A binder for this site on the DUF3077 domain-containing protein from Pseudomonas has to cover a chemically mixed surface, where helices carrying methionine, leucine and aromatic side chains lie beside small polar residues and glycine-containing loops. The problem is to bury the nonpolar parts without crowding the small residues or leaving polar groups unpaired.

The target sequence is: MSAQQVPVAAGHTGLGNHDLAVGMLEGYIKSMSDPDCSAVAVRSSANTALMIFRALSIISATEDADYTERLNHAYELRKGRAA

The starting design, a 94-residue minibinder that meets the target with two helices, is: EEEEEEEEEEEEEKEVKEEIEEIERIIIKMIRIAYPLIVRTIREEVDDEEEAAKAIYAALKFFARRAFNYLHFVKRRIKKKAKAEKEKKKKKKK

All structures and binding effects described here are computational predictions, not measurements. Each candidate is made from, and compared with, the best design so far, called the incumbent. Replaced residues always belong to the binder, and the partners they contact belong to the target.

The first candidate combines Ile23Phe and Ala59Lys. Ile23, in helix 1, has no stable partner, while Ala59, in helix 2, rests on Ala41 and forms a backbone hydrogen bond to Ser45. The candidate scores below the incumbent and yields no reliable binding pose. A long lysine may not fit where alanine sits so near the target, although the phenylalanine could also be responsible.

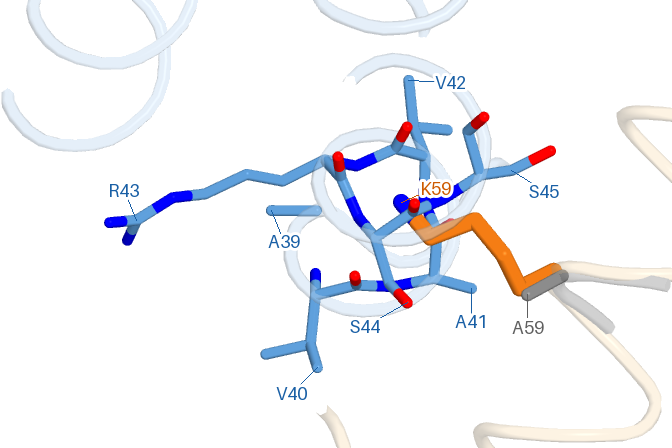
Ala59Lys is overlaid on the earlier design's pose near target Val40, Ala41, Ser44 and Ser45, with the old side chain gray, the new one orange and target residues blue. Throughout, dashed lines are the polar contacts of just the one model drawn; some don't hold up in repeat predictions, and the text doesn't count them.

The second candidate carries Glu45Ser, Tyr70Leu and Val74Thr. Glu45 lies against Val40 and forms a salt bridge with Arg43; on helix 2, Tyr70 covers Asp19, Leu20 and Gly23, and Val74 meets Leu15. Predicted affinity decreases. The complex again cannot be modelled with confidence, and removal of the charge pair, the aromatic ring or the purely nonpolar valine could each contribute.

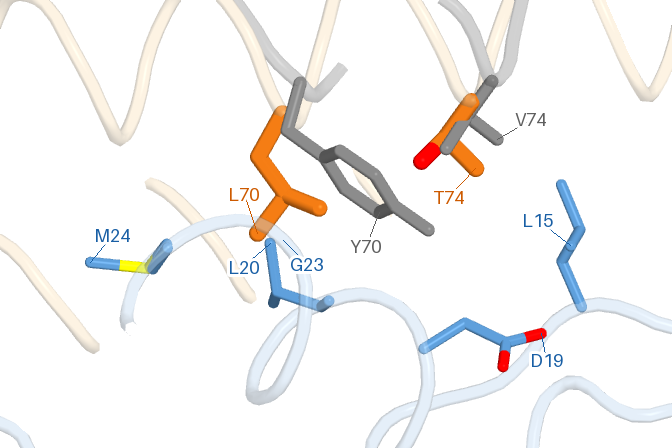
Tyr70Leu and Val74Thr are overlaid on the earlier pose beside target Leu15, Asp19, Leu20 and Gly23.

Lys29Tyr, Ala59Ser and Arg66Met come next. Lys29 makes no lasting contact, and Ala59 sits at Ala41 and Ser45. Arg66, in helix 2, stretches across Met24, Gly27 and Tyr28, hydrogen bonding to Ser31 and the Gly27 backbone. The set is predicted to be neutral and is not retained. Tyr29 reaches Leu56, Ser59 only grazes the target, and Met66 stays on Gly27 and Tyr28 without the hydrogen bonds. New nonpolar packing may offset the lost polar contacts.

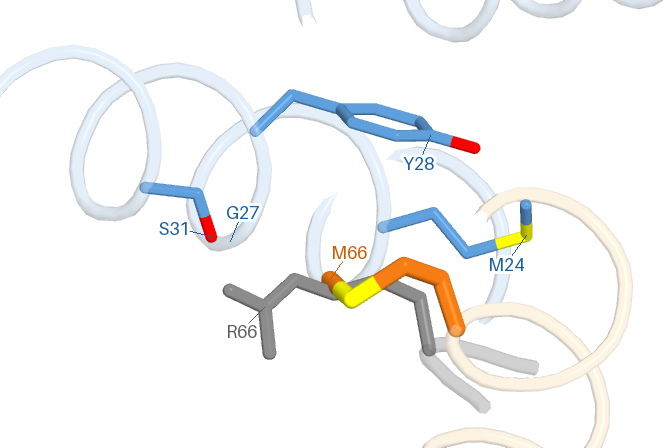
Arg66Met is shown with target Met24, Gly27, Tyr28 and Ser31.

Ile78Ser shortens a helix 2 side chain that leans on Thr13 in a target loop. The replacement is predicted to be tolerated, without a gain, so the incumbent stands. Ser78 has no persistent partner, suggesting that the isoleucine contact is worth little.

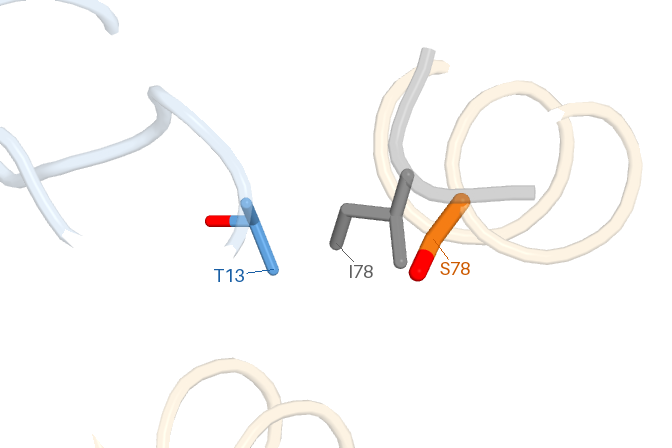
Ile78Ser is shown beside target Thr13.

Another candidate pairs Ile78Ser with Tyr70Phe, removing both the isoleucine at Thr13 and the hydroxyl from the ring over Asp19, Leu20 and Gly23. It scores above the incumbent, and both replacements are carried forward. Phe70 remains on Asp19 and Leu20, Ser78 brushes Thr13, and binder Glu19 gains contact with Gly11 and a hydrogen bond to the His12 backbone. Because Ile78Ser alone is neutral, Tyr70Phe is the likely cause, perhaps because it avoids partly burying a hydroxyl that has no evident partner.

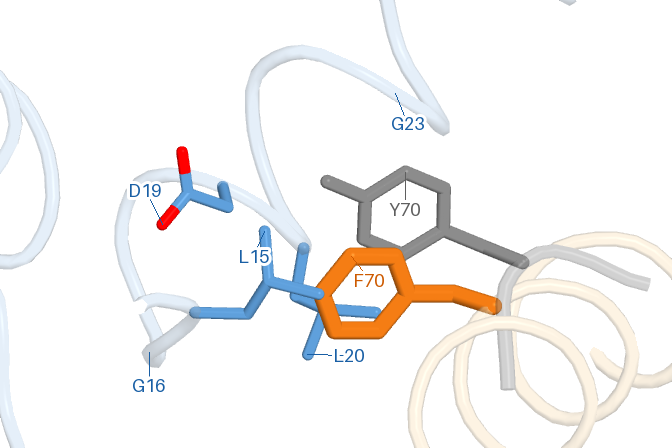
Tyr70Phe is shown with target Leu15, Asp19, Leu20 and Gly23.

Glu12Val, Lys81Ala and Glu85Asp are introduced together. Neither glutamate engages the target consistently, and Lys81 skims His12, Thr13 and Gly14. Predicted affinity increases, making this the new incumbent. Val12, in helix 1, now packs against His12, while Ala81 and Asp85 touch the same loop only lightly. A nonpolar neighbour for the histidine ring is a plausible benefit, but the three effects cannot be separated.

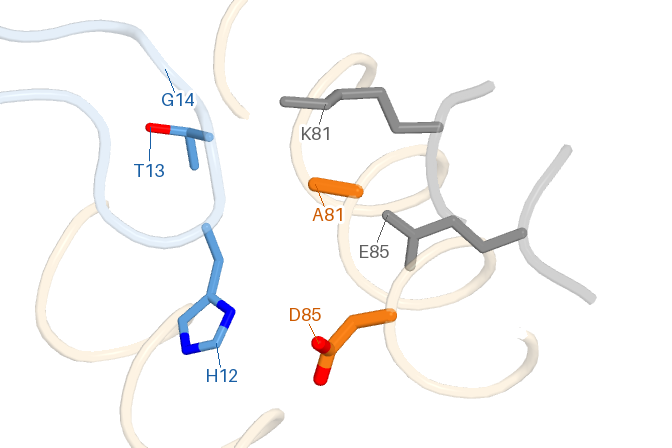
Lys81Ala and Glu85Asp are shown near target His12, Thr13 and Gly14.

Phe62Trp enlarges a helix 2 ring that nestles against Cys37, Ala41 and Val42. This replacement is predicted to be damaging and is discarded. Of those partners Trp62 keeps only Cys37, so the larger indole probably cannot settle into the space that phenylalanine fills.

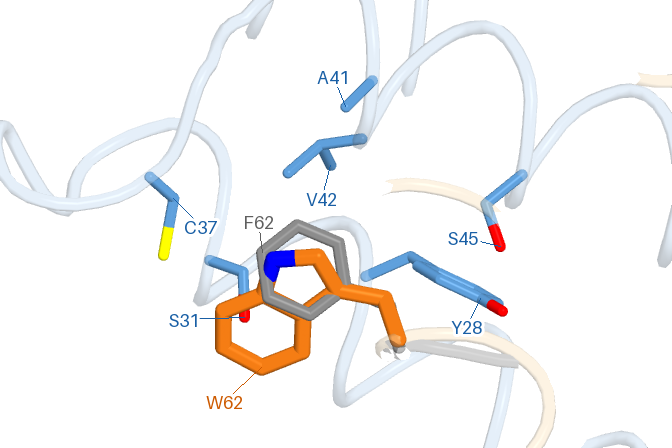
Phe62Trp is shown among target Tyr28, Cys37, Ala41 and Val42.

The next candidate contains Ile38Arg, Phe62Tyr and Phe73His. Ile38, in helix 1, contacts Ser45 and Thr48, Phe62 lies on Cys37, Ala41 and Val42, and Phe73 rests on Leu15. The result scores far below the incumbent. Arg38 hydrogen bonds to Thr48 and the backbone of Ser44 and Asn47, Tyr62 keeps its packing and bonds to the Ser38 backbone, and His73 shifts to Leu20. All three put polar groups in place of nonpolar ones, and the new bonds may not repay the cost of stripping away water.

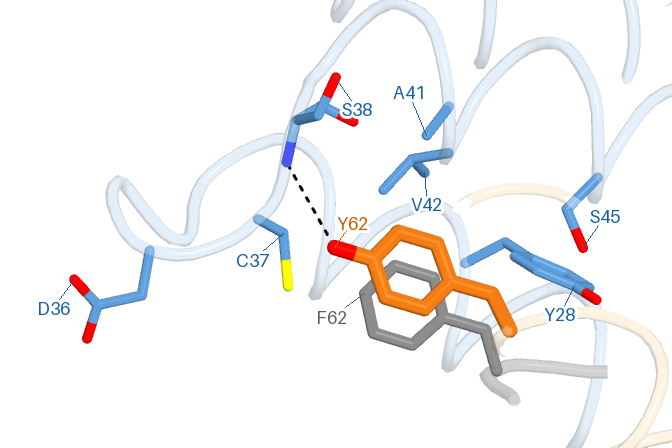
Phe62Tyr is shown with target Cys37, Ser38, Ala41 and Val42.

Ile26Leu moves the branch point of a helix 1 side chain that only just reaches Asn17 and Leu20. The change is predicted to be advantageous and enters the incumbent. Leu26 packs against Asn17, Leu20 and Ile58. Branching farther from the backbone appears to place its methyl groups nearer the target, and leucine's greater helix propensity may also help.

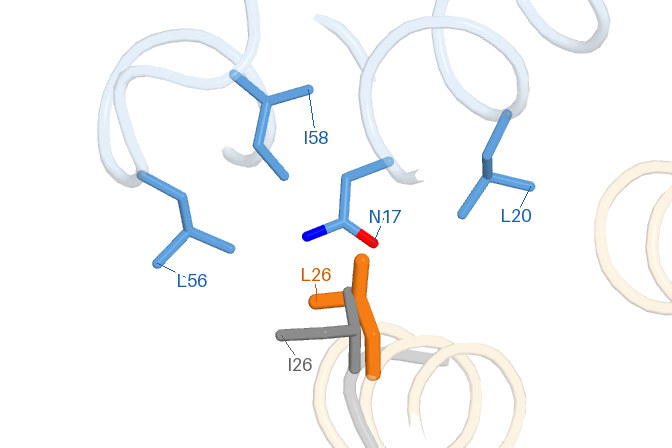
Ile26Leu is shown with target Asn17, Leu20, Leu56 and Ile58.

Glu15Lys, Val46Tyr and Arg66Trp follow. Glu15 hydrogen bonds to His12, Val46 in the binder's loop is in slight contact with Val40, and Arg66 spans Met24 to Ser31. Predicted affinity decreases sharply. Lys15 touches His12 without the hydrogen bond, Tyr46 lies on Val40, and Trp66 preserves the packing and the Ser31 bond but not the bond to Gly27. Charge reversal or added bulk could be at fault; the Gly27 bond alone is an unlikely explanation, since the neutral Met66 candidate also lacks it.

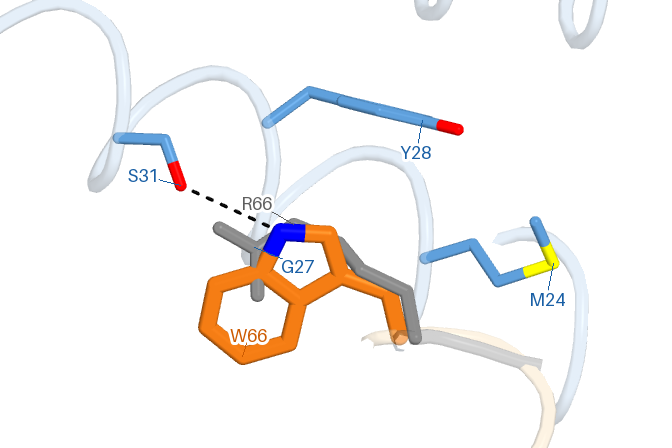
Arg66Trp is shown against target Met24, Gly27, Tyr28 and Ser31.

A further candidate joins Glu19Gln, Leu26Lys and Arg77Tyr. Glu19 lies along Gly11 and His12, hydrogen bonding to the His12 backbone and to both backbone and side chain of Thr13. Leu26 contacts Asn17, Leu20 and Ile58, and Arg77 meets Leu15 and bonds to the Thr13 backbone. The combination is predicted to be severely damaging. Gln19 holds only Thr13, Lys26 scarcely reaches Asn17, and Tyr77 packs against Thr13 and Leu15 with no hydrogen bond. A looser hold on the loop and a charge in place of the leucine are both plausible causes.

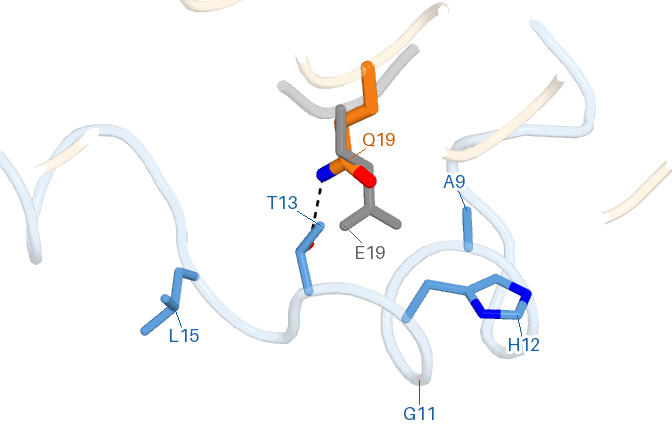
Glu19Gln is shown beside target Gly11, His12 and Thr13.

Leu26Tyr and Arg66Lys alter the leucine at Asn17, Leu20 and Ile58 and the arginine bonded to Gly27 and Ser31. This pair scores far below the incumbent. Tyr26 exchanges Ile58 for Pro7, Lys66 retains its packing and the Ser31 bond but loses the Gly27 bond, and binder Met30 leaves Met24 and Ile52 for Leu20. The ring may displace helix 1, though a contribution from the lysine cannot be excluded.

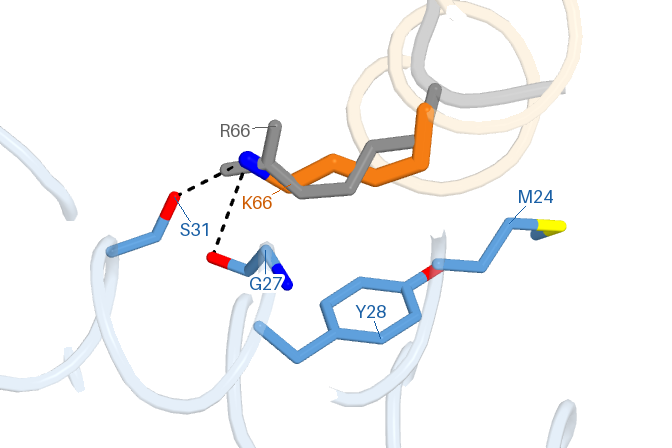
Arg66Lys is shown with target Met24, Gly27, Tyr28 and Ser31.

Glu6Leu changes an early helix 1 residue that has no regular partner. Predicted affinity is essentially unchanged, and the incumbent remains. Leu6 likewise makes no stable contact, presumably because it lies too far from the target.

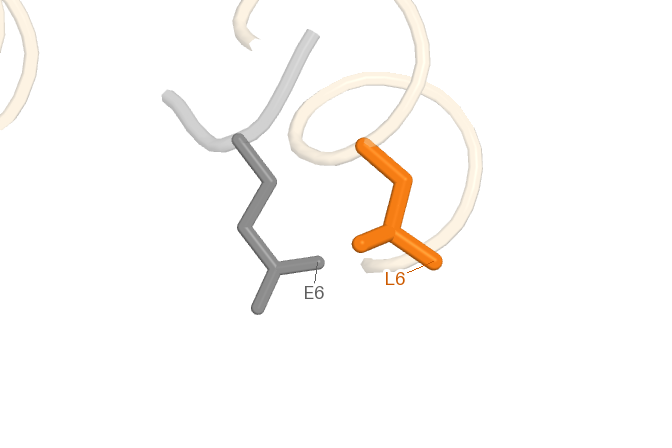
Glu6Leu is shown with no target residue close enough to draw.

Ala59Asn puts an amide in place of the methyl group beside Ala41 and Ser45. The replacement is predicted to be strongly damaging. Asn59 hydrogen bonds to Ser44 and the backbone of Ala41 and Ser45, but binder Thr41 and Ile42 lose Ser44, and binder Glu45 loses Val40. The larger side chain seems to wedge helix 1 away, consistent with the neutral serine candidate and the lower-scoring lysine candidate.

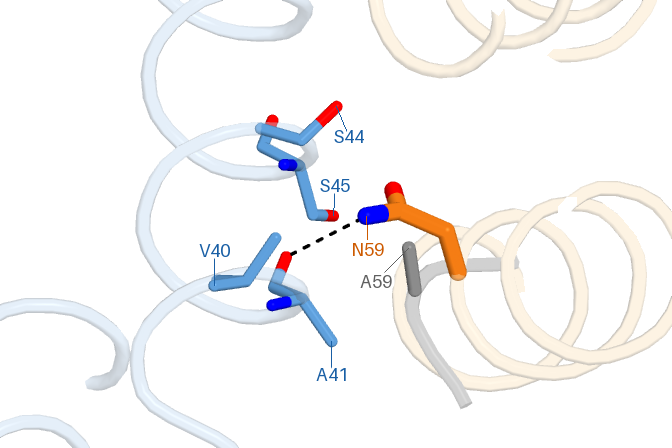
Ala59Asn is shown with target Val40, Ala41, Ser44 and Ser45.

Ile23Met, Thr41Ala and Ala55Glu are made together. Ile23 lightly touches Leu15, Gly16 and Asn17, Thr41 hydrogen bonds to Ser44, and Ala55 in helix 2 grazes the target's Ala41. The candidate scores above the incumbent and succeeds it. Met23 packs against Gly16, and Glu55 lies on Val40 and hydrogen bonds to Ser38. These longer side chains may bridge gaps, outweighing the lost Ser44 bond and the contacts given up between binder Leu26 and Leu20 and between binder Met30 and Met24. No single replacement can be credited.

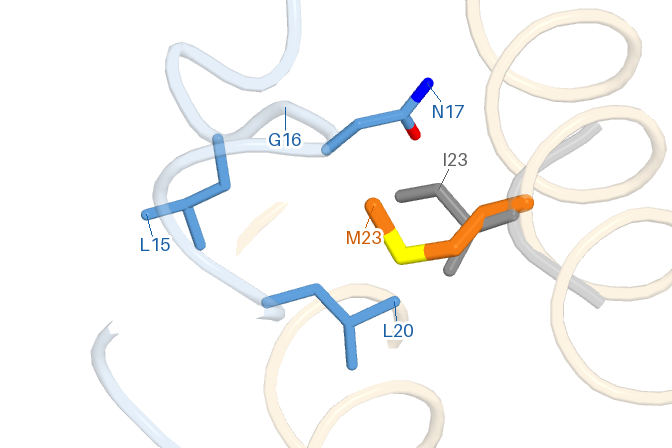
Ile23Met is shown near target Leu15, Gly16, Asn17 and Leu20.

Glu9Leu replaces a helix 1 glutamate with no sustained target contact. The candidate scores about level with the incumbent and is not adopted. Leu9 also finds no partner, so its nonpolar surface probably goes unused.

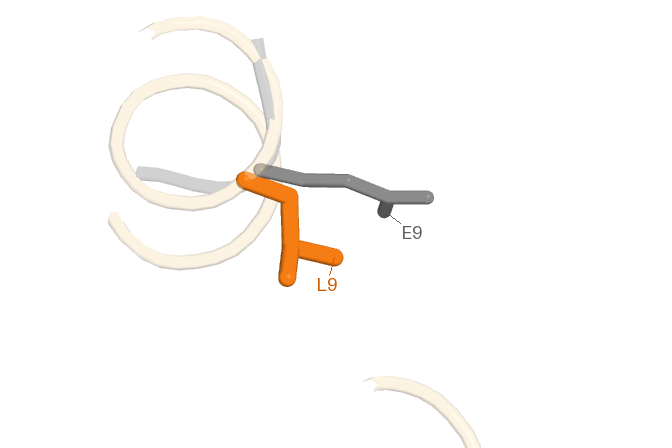
Glu9Leu is shown with no target residue within drawing range.

Glu1Ser removes an acidic side chain at the binder's amino terminus, which does not engage the target. It is predicted to be neutral, leaving the incumbent in place. Ser1 is equally unengaged, as expected so far from the interface.

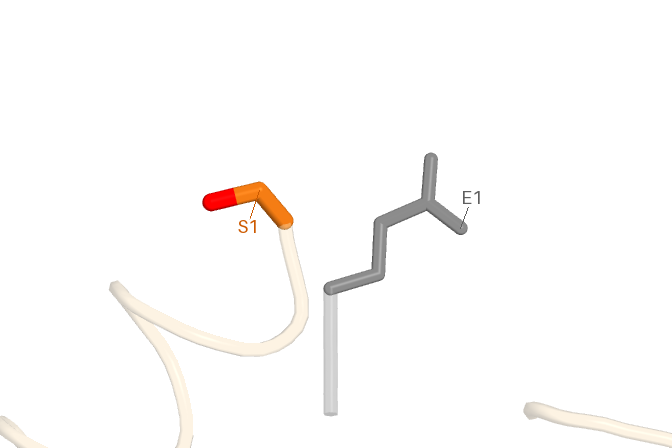
Glu1Ser is shown without target residues, none being nearby.

The best design overall carries Glu12Val, Ile23Met, Ile26Leu, Thr41Ala, Ala55Glu, Tyr70Phe, Ile78Ser, Lys81Ala and Glu85Asp. It scores far above the starting design, and its interface is predicted with confidence.

Its sequence is: EEEEEEEEEEEVEKEVKEEIEEMERLIIKMIRIAYPLIVRAIREEVDDEEEAAKEIYAALKFFARRAFNFLHFVKRRSKKAAKADKEKKKKKKK

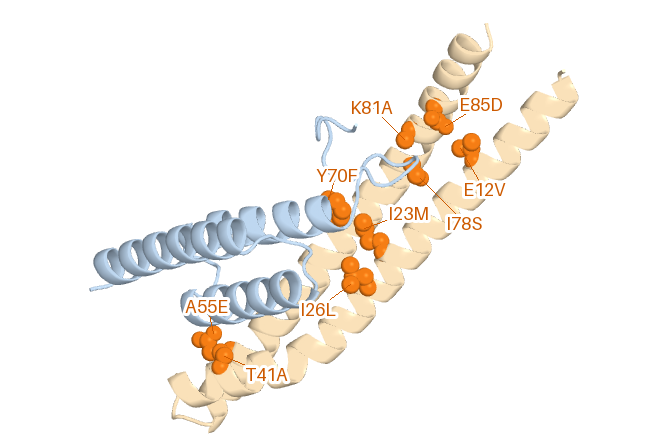
The final complex is shown with the target pale blue, the binder pale orange and the side chains that differ from the start as orange spheres.

The predictions favor a closely fitted nonpolar core with polar contacts around it. In the model, binder Met30, Ile33, Leu37, Ile38 and Phe63 cover the target helix running from Thr48 to Phe53, although most of these positions are untested. The clearest preferences on the binder are leucine over isoleucine at 26, phenylalanine over tryptophan at 62, a side chain as small as alanine at 59 and, less directly, phenylalanine over tyrosine at 70.

The favored design also holds the target's His12 and Thr13 through binder Val12, Glu15 and Glu19, and uses glutamates at 45 and 55 to engage target Arg43 and Ser38. Binder Arg66 supplies packing and hydrogen bonds between target Met24 and Ser31, though methionine is tolerated there in one combination. Evidence for these positions comes only from contacts and grouped replacements, while single changes at binder positions 1, 6, 9 and 78 make little predicted difference. The predictions argue against extra bulk at tightly fitted positions, and against placing charged or polar groups in close packing merely to gain hydrogen bonds.